Fitting a helical minibinder to a proline-rich cupin surface

A surface rich in proline poses an awkward chemical problem: its rings offer shallow nonpolar patches, and their backbone nitrogens cannot donate hydrogen bonds. The site considered here, on a bacterial cupin type-2 domain-containing protein, is such a surface, built mostly from loops and uncharged residues.

The target sequence is: MQQAFWLLGTHVQILADHKDTSGRYDLIEGTFLPNVATPLHRHTTYSEQLYVLEGEFMVHTESGVVVLKPCDSYYIPQGTAHAVVSGPAGARGLVVASPSGFARLIQEAGTPAESSSVPPTTPPNMEAFGRASQEIGDELVGPPPAVG

The starting minibinder, of 86 residues, is: GEKEREEREEIIMKQIISQINVEFALVEIYNILKIPGGSLELARSNVETMIDGADLSDERKKEAYELLEERVAESEKKIAAIEAAQ

All structures and binding outcomes described here come from computation, and none from measurement. Each round makes one or more substitutions in the binder and is compared with the working design, the best obtained up to that point.

1. The substitution p.Ile35Asn is predicted to weaken binding greatly. Ile35, in a binder loop, rests against target Leu140 and Gly142, whereas the variant cannot be placed reliably. A polar amide probably suits this nonpolar patch poorly.

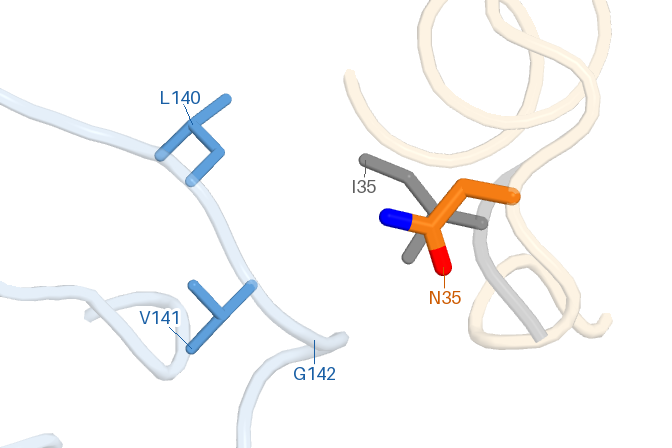
The p.Ile35Asn substitution beside target Leu140, Val141 and Gly142, with the old side chain gray, the new one orange and target residues blue. These views use one predicted model apiece and draw its polar contacts as dashes; the description keeps to bonds found in a majority of the models.

2. With p.Gln15Asp/p.Tyr30Trp, both in helix 1, the design is much less likely to bind, by the model. Gln15 touches target Leu33 and Pro119 and hydrogen-bonds to the Ser117 backbone; Tyr30 lies along target Gly142 to Pro144 and bonds to the Gly142 backbone. No dependable complex emerges, and either the shorter, charged aspartate or the bulkier indole could be responsible.

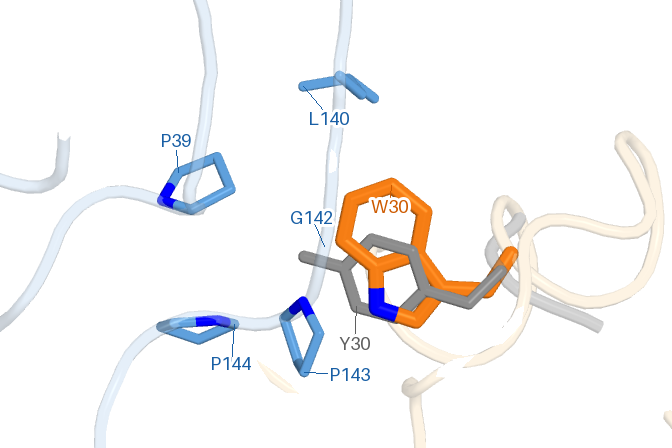
Position 30 in p.Tyr30Trp, with target Pro39, Leu140 and Gly142 to Pro144.

3. Predicted binding falls sharply with p.Val22Ile/p.Gly38Leu. Val22 in helix 1 meets target Leu8, while the loop residue Gly38 only grazes target Pro143. The variant's placement is uncertain, and possible crowding at position 22 cannot be separated from lost loop flexibility.

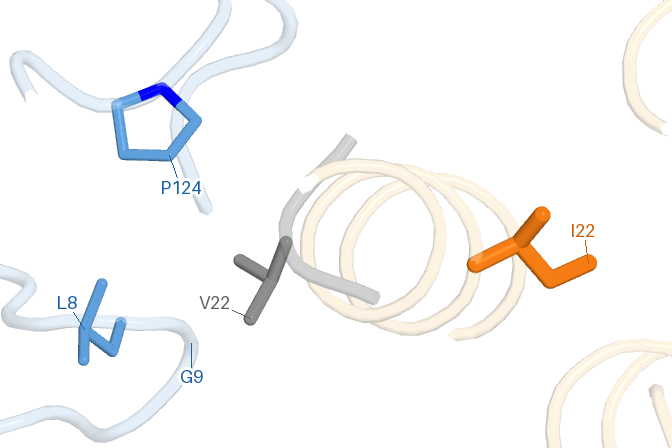
The p.Val22Ile substitution, laid onto the earlier design's pose, near target Leu8, Gly9 and Pro124.

4. Made alone, p.Val22Phe is predicted to weaken binding. The ring retains valine's contact with target Leu8, but binder Ala25 loses target Pro124, suggesting that extra bulk disturbs the seating of the next helical turn.

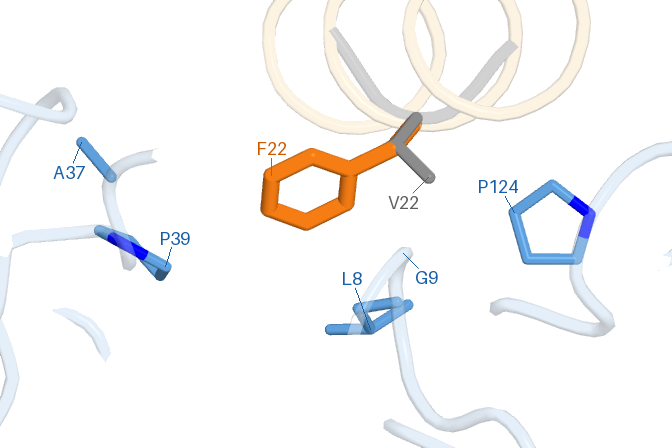
A view of p.Val22Phe among target Leu8, Gly9, Ala37, Pro39 and Pro124.

5. By the model, p.Glu59Lys makes the design more likely to bind. Neither residue at this helix 3 position touches the target consistently, so contacts do not explain the benefit of reversing the charge. Lys59 enters the working design.

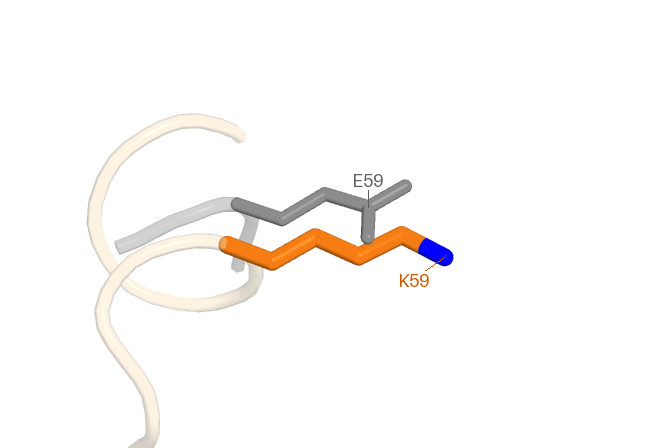
The p.Glu59Lys substitution, with no target residue near enough to draw.

6. A large loss of predicted binding follows p.Tyr30Phe. Phenylalanine keeps the contacts with target Gly142 and Pro143 and adds Leu140, but lacks the hydroxyl. Lost hydrogen bonding is a plausible cause, although tyrosine's bond to the target Gly142 backbone, seen at the start, is not evident in the current working design.

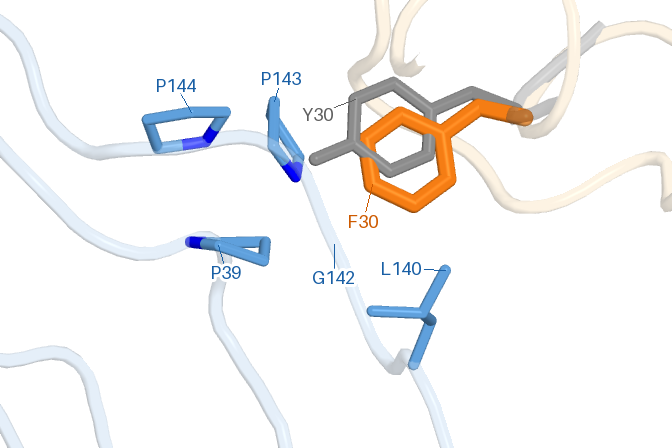
A view of p.Tyr30Phe against target Pro39, Leu140, Gly142 and Pro143.

7. The p.Asn46Phe variant is far less likely to bind, by the model. Asn46 in helix 2 hydrogen-bonds to the backbone of target Pro145 and Val147 and leans on the latter. Phenylalanine's side chain cannot form these bonds, which may be why this variant finds no reliable position.

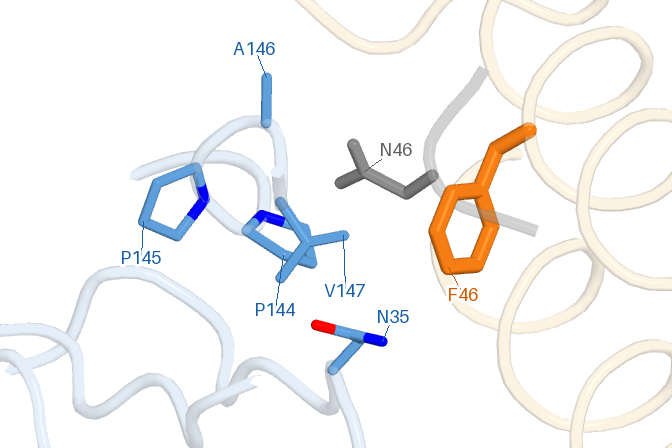
The p.Asn46Phe substitution near target Asn35 and Pro144 to Val147.

8. Shortening a side chain with p.Gln15Ala is predicted to weaken binding severely. Alanine still reaches target Pro119, but gives up Leu33 and the Ser117 backbone bond, and binder Ala25 loses target Pro124. Glutamine's length and amide both appear useful here.

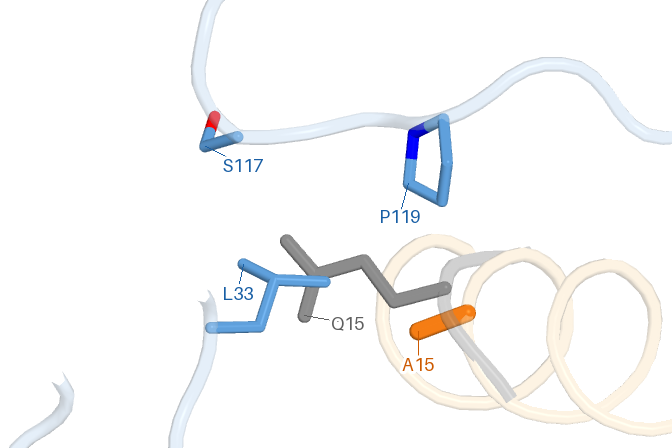
A view of p.Gln15Ala with target Leu33, Ser117 and Pro119.

9. The model makes binding much less likely after p.Lys14Leu. Lys14 in helix 1 lies against target Thr121, and the variant has no well-defined bound arrangement. A branched hydrocarbon seems a poor replacement for lysine's flexible, charged chain.

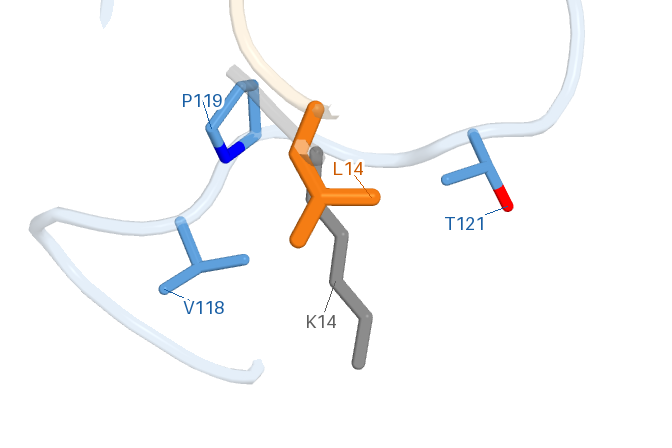
The p.Lys14Leu substitution beside target Val118, Pro119 and Thr121.

10. In helix 2, p.Leu42Ser is predicted to weaken binding. Leucine touches target Pro143 and Ala146, whereas serine makes no lasting contact, and binder Asn46 loses its bond to the target Val147 backbone. Leucine may help hold this end of the target in place.

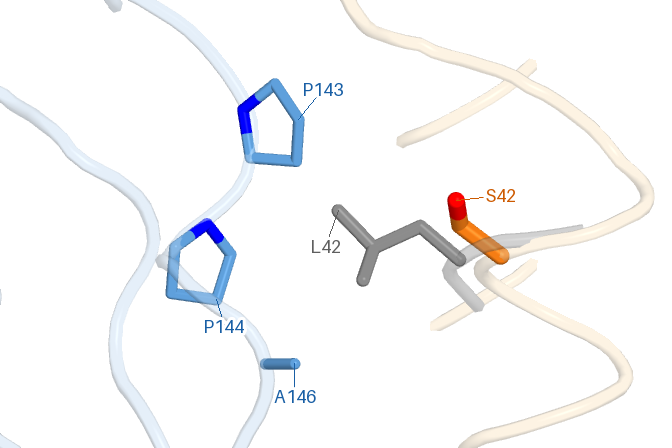
A view of p.Leu42Ser with target Pro143, Pro144 and Ala146.

11. The pair p.Ile17Ser/p.Ser18Ile greatly weakens predicted binding. In helix 1, Ile17 contacts target Thr121, while Ser18 sits against target Pro119 and bonds to the Pro120 backbone. The variant cannot be positioned with confidence; swapping polar and nonpolar character could spoil either interaction.

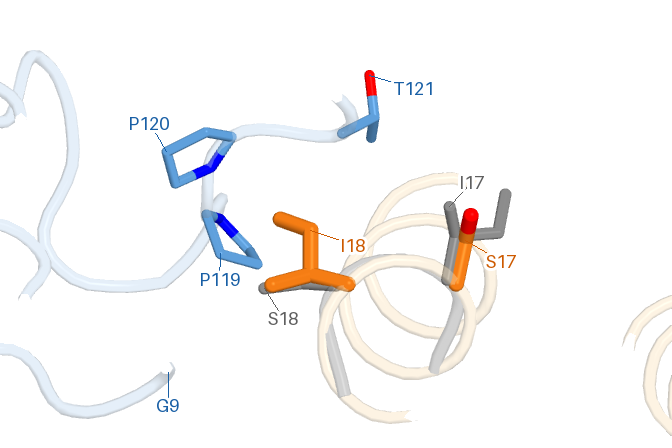
The p.Ile17Ser/p.Ser18Ile pair, laid onto the earlier design's pose, near target Gly9 and Pro119 to Thr121.

12. With p.Ile29Asn, the design is far more likely to bind, by the model. Both residues contact target Met126 from helix 1, and binder Asn46 gains a contact with target Ala146. The position may prefer a polar group, though these small contact changes hardly explain so large an effect. Asn29 joins Lys59 in the working design.

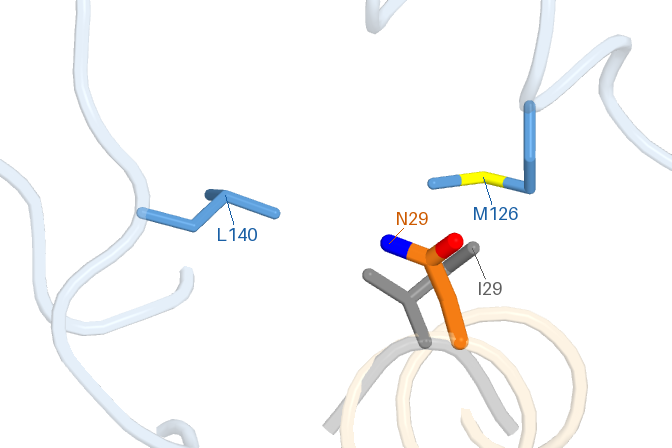
The p.Ile29Asn substitution beside target Met126 and Leu140.

13. Binding is predicted to weaken with p.Ile11Phe. The ring touches target Ser117 and Val118 from helix 1, as isoleucine does, but binder Gln15 and Ser18 lose their bonds to the target backbone, and Leu42 loses target Pro143. Accommodating the larger group apparently shifts the wider interface.

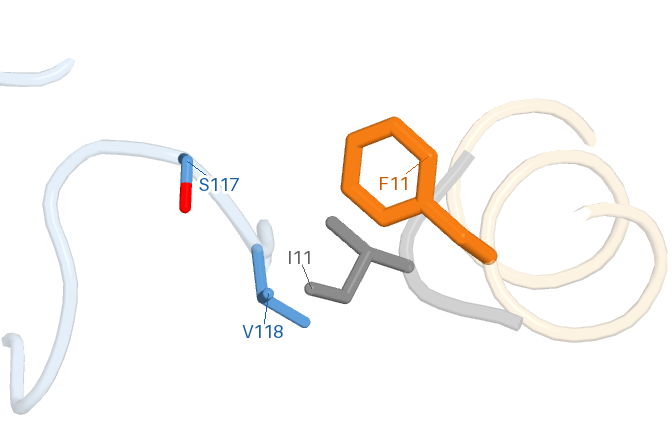
A view of p.Ile11Phe with target Ser117 and Val118.

14. Together, p.Ile17Leu/p.Ala25Ile leave the design less likely to bind, by the model. Position 17 keeps target Thr121, position 25 keeps target Pro124 and Met126, and binder Val22 newly reaches Pro124. The contacts leave the decline unexplained, and neither substitution can be blamed individually.

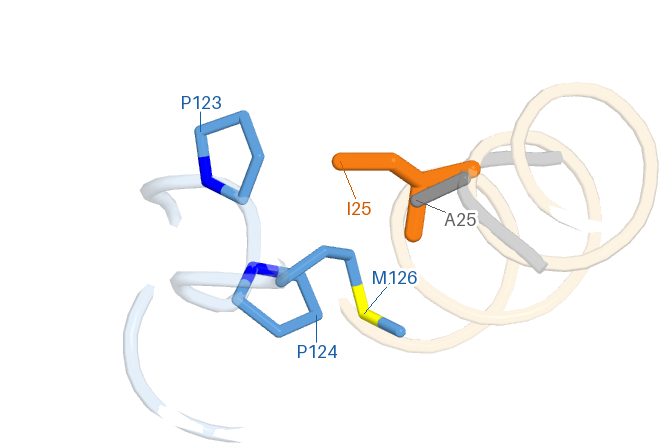
The p.Ala25Ile substitution against target Pro123, Pro124 and Met126.

15. Predicted binding is essentially unchanged by p.Ile17Thr. Threonine, branched at the beta carbon like isoleucine, preserves the contact with target Thr121, so shape may matter more here than hydrophobicity. The working design retains Ile17.

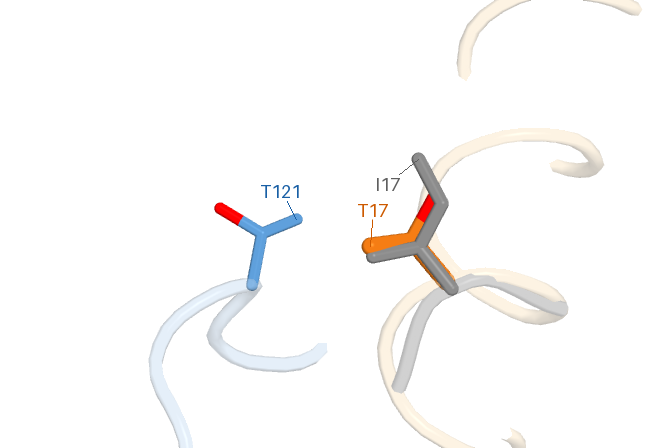
A view of p.Ile17Thr next to target Thr121.

16. The combination p.Asn29Glu/p.Asn46Phe is predicted to strengthen binding. Glu29 stays against target Met126, while Phe46 gives up asparagine's backbone bonds and merely brushes target Asn35. Binder Ser18 also loses its bond to target Pro120, and Leu42 leaves target Pro143 and Ala146, so the contacts do not account for the gain. Given round 7, glutamate may be compensating, but it is never tested alone and the background has changed. Both substitutions are carried forward.

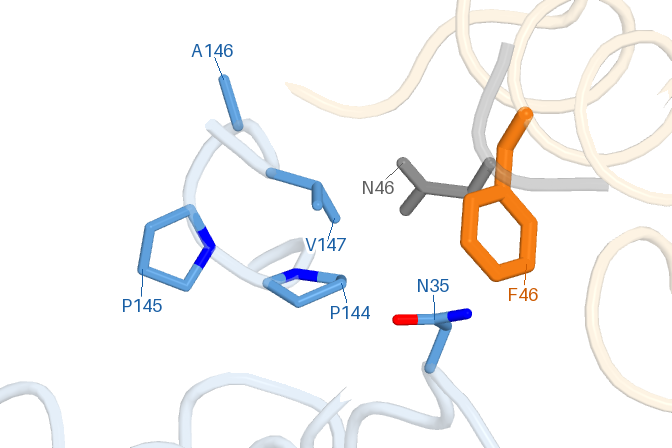
Position 46 in p.Asn46Phe, with target Asn35 and Pro144 to Val147.

17. After p.Val22Ala/p.Tyr30Phe, the model finds binding less likely. Ala22 still meets target Leu8, and Phe30 keeps tyrosine's packing but loses the bond to the target Gly142 backbone. Binder Asn21 gains a bond to the target Thr122 backbone, and Leu26 and Phe46 reach target Leu8 and Val147, respectively. The missing hydroxyl would fit round 6, although the smaller residue at position 22 may contribute.

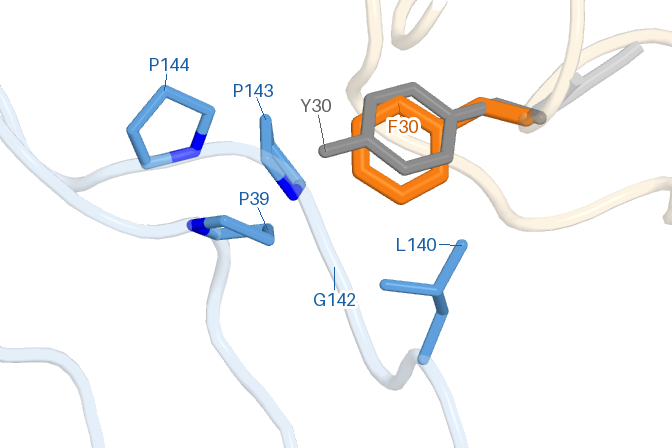
The p.Tyr30Phe substitution among target Pro39, Leu140 and Gly142 to Pro144.

The best design overall is that of round 16, which carries p.Ile29Glu/p.Asn46Phe/p.Glu59Lys and is, by the model, far more likely to bind than the starting design.

Its sequence is: GEKEREEREEIIMKQIISQINVEFALVEEYNILKIPGGSLELARSFVETMIDGADLSDKRKKEAYELLEERVAESEKKIAAIEAAQ

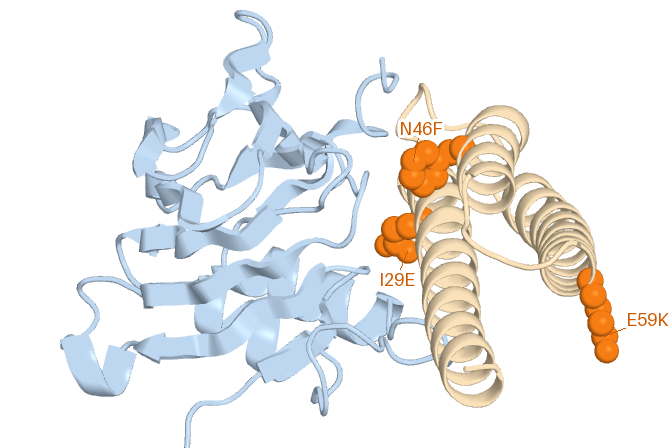
The whole final complex, with the target pale blue, the binder pale orange and side chains that differ from the start as orange spheres.

The predictions favor an interface carried by helix 1, which follows the target from Ser117 to Met126 and combines close packing with hydrogen bonds to its backbone. In the final binder, Gln15, Asn21 and Tyr30 supply those bonds, to target Ser117, Thr121 and Gly142. Single substitutions support a long amide at binder position 15, a hydroxyl-bearing ring at 30, lysine at 14, and aliphatic side chains of moderate size at 11, 22 and loop position 35. Position 17 accepts isoleucine or threonine, while a polar residue is favored at 29 and lysine at 59, away from the interface.

The changes to avoid, on these predictions, are phenylalanine at 11 or 22, leucine at 14, truncation of Gln15, removal of the Tyr30 hydroxyl, and small polar replacements for Ile35 or Leu42. The preferences of helix 2 seem to depend on context, since Leu42 loses its contacts in the final design and Phe46 is disfavored in one background yet accepted alongside Glu29.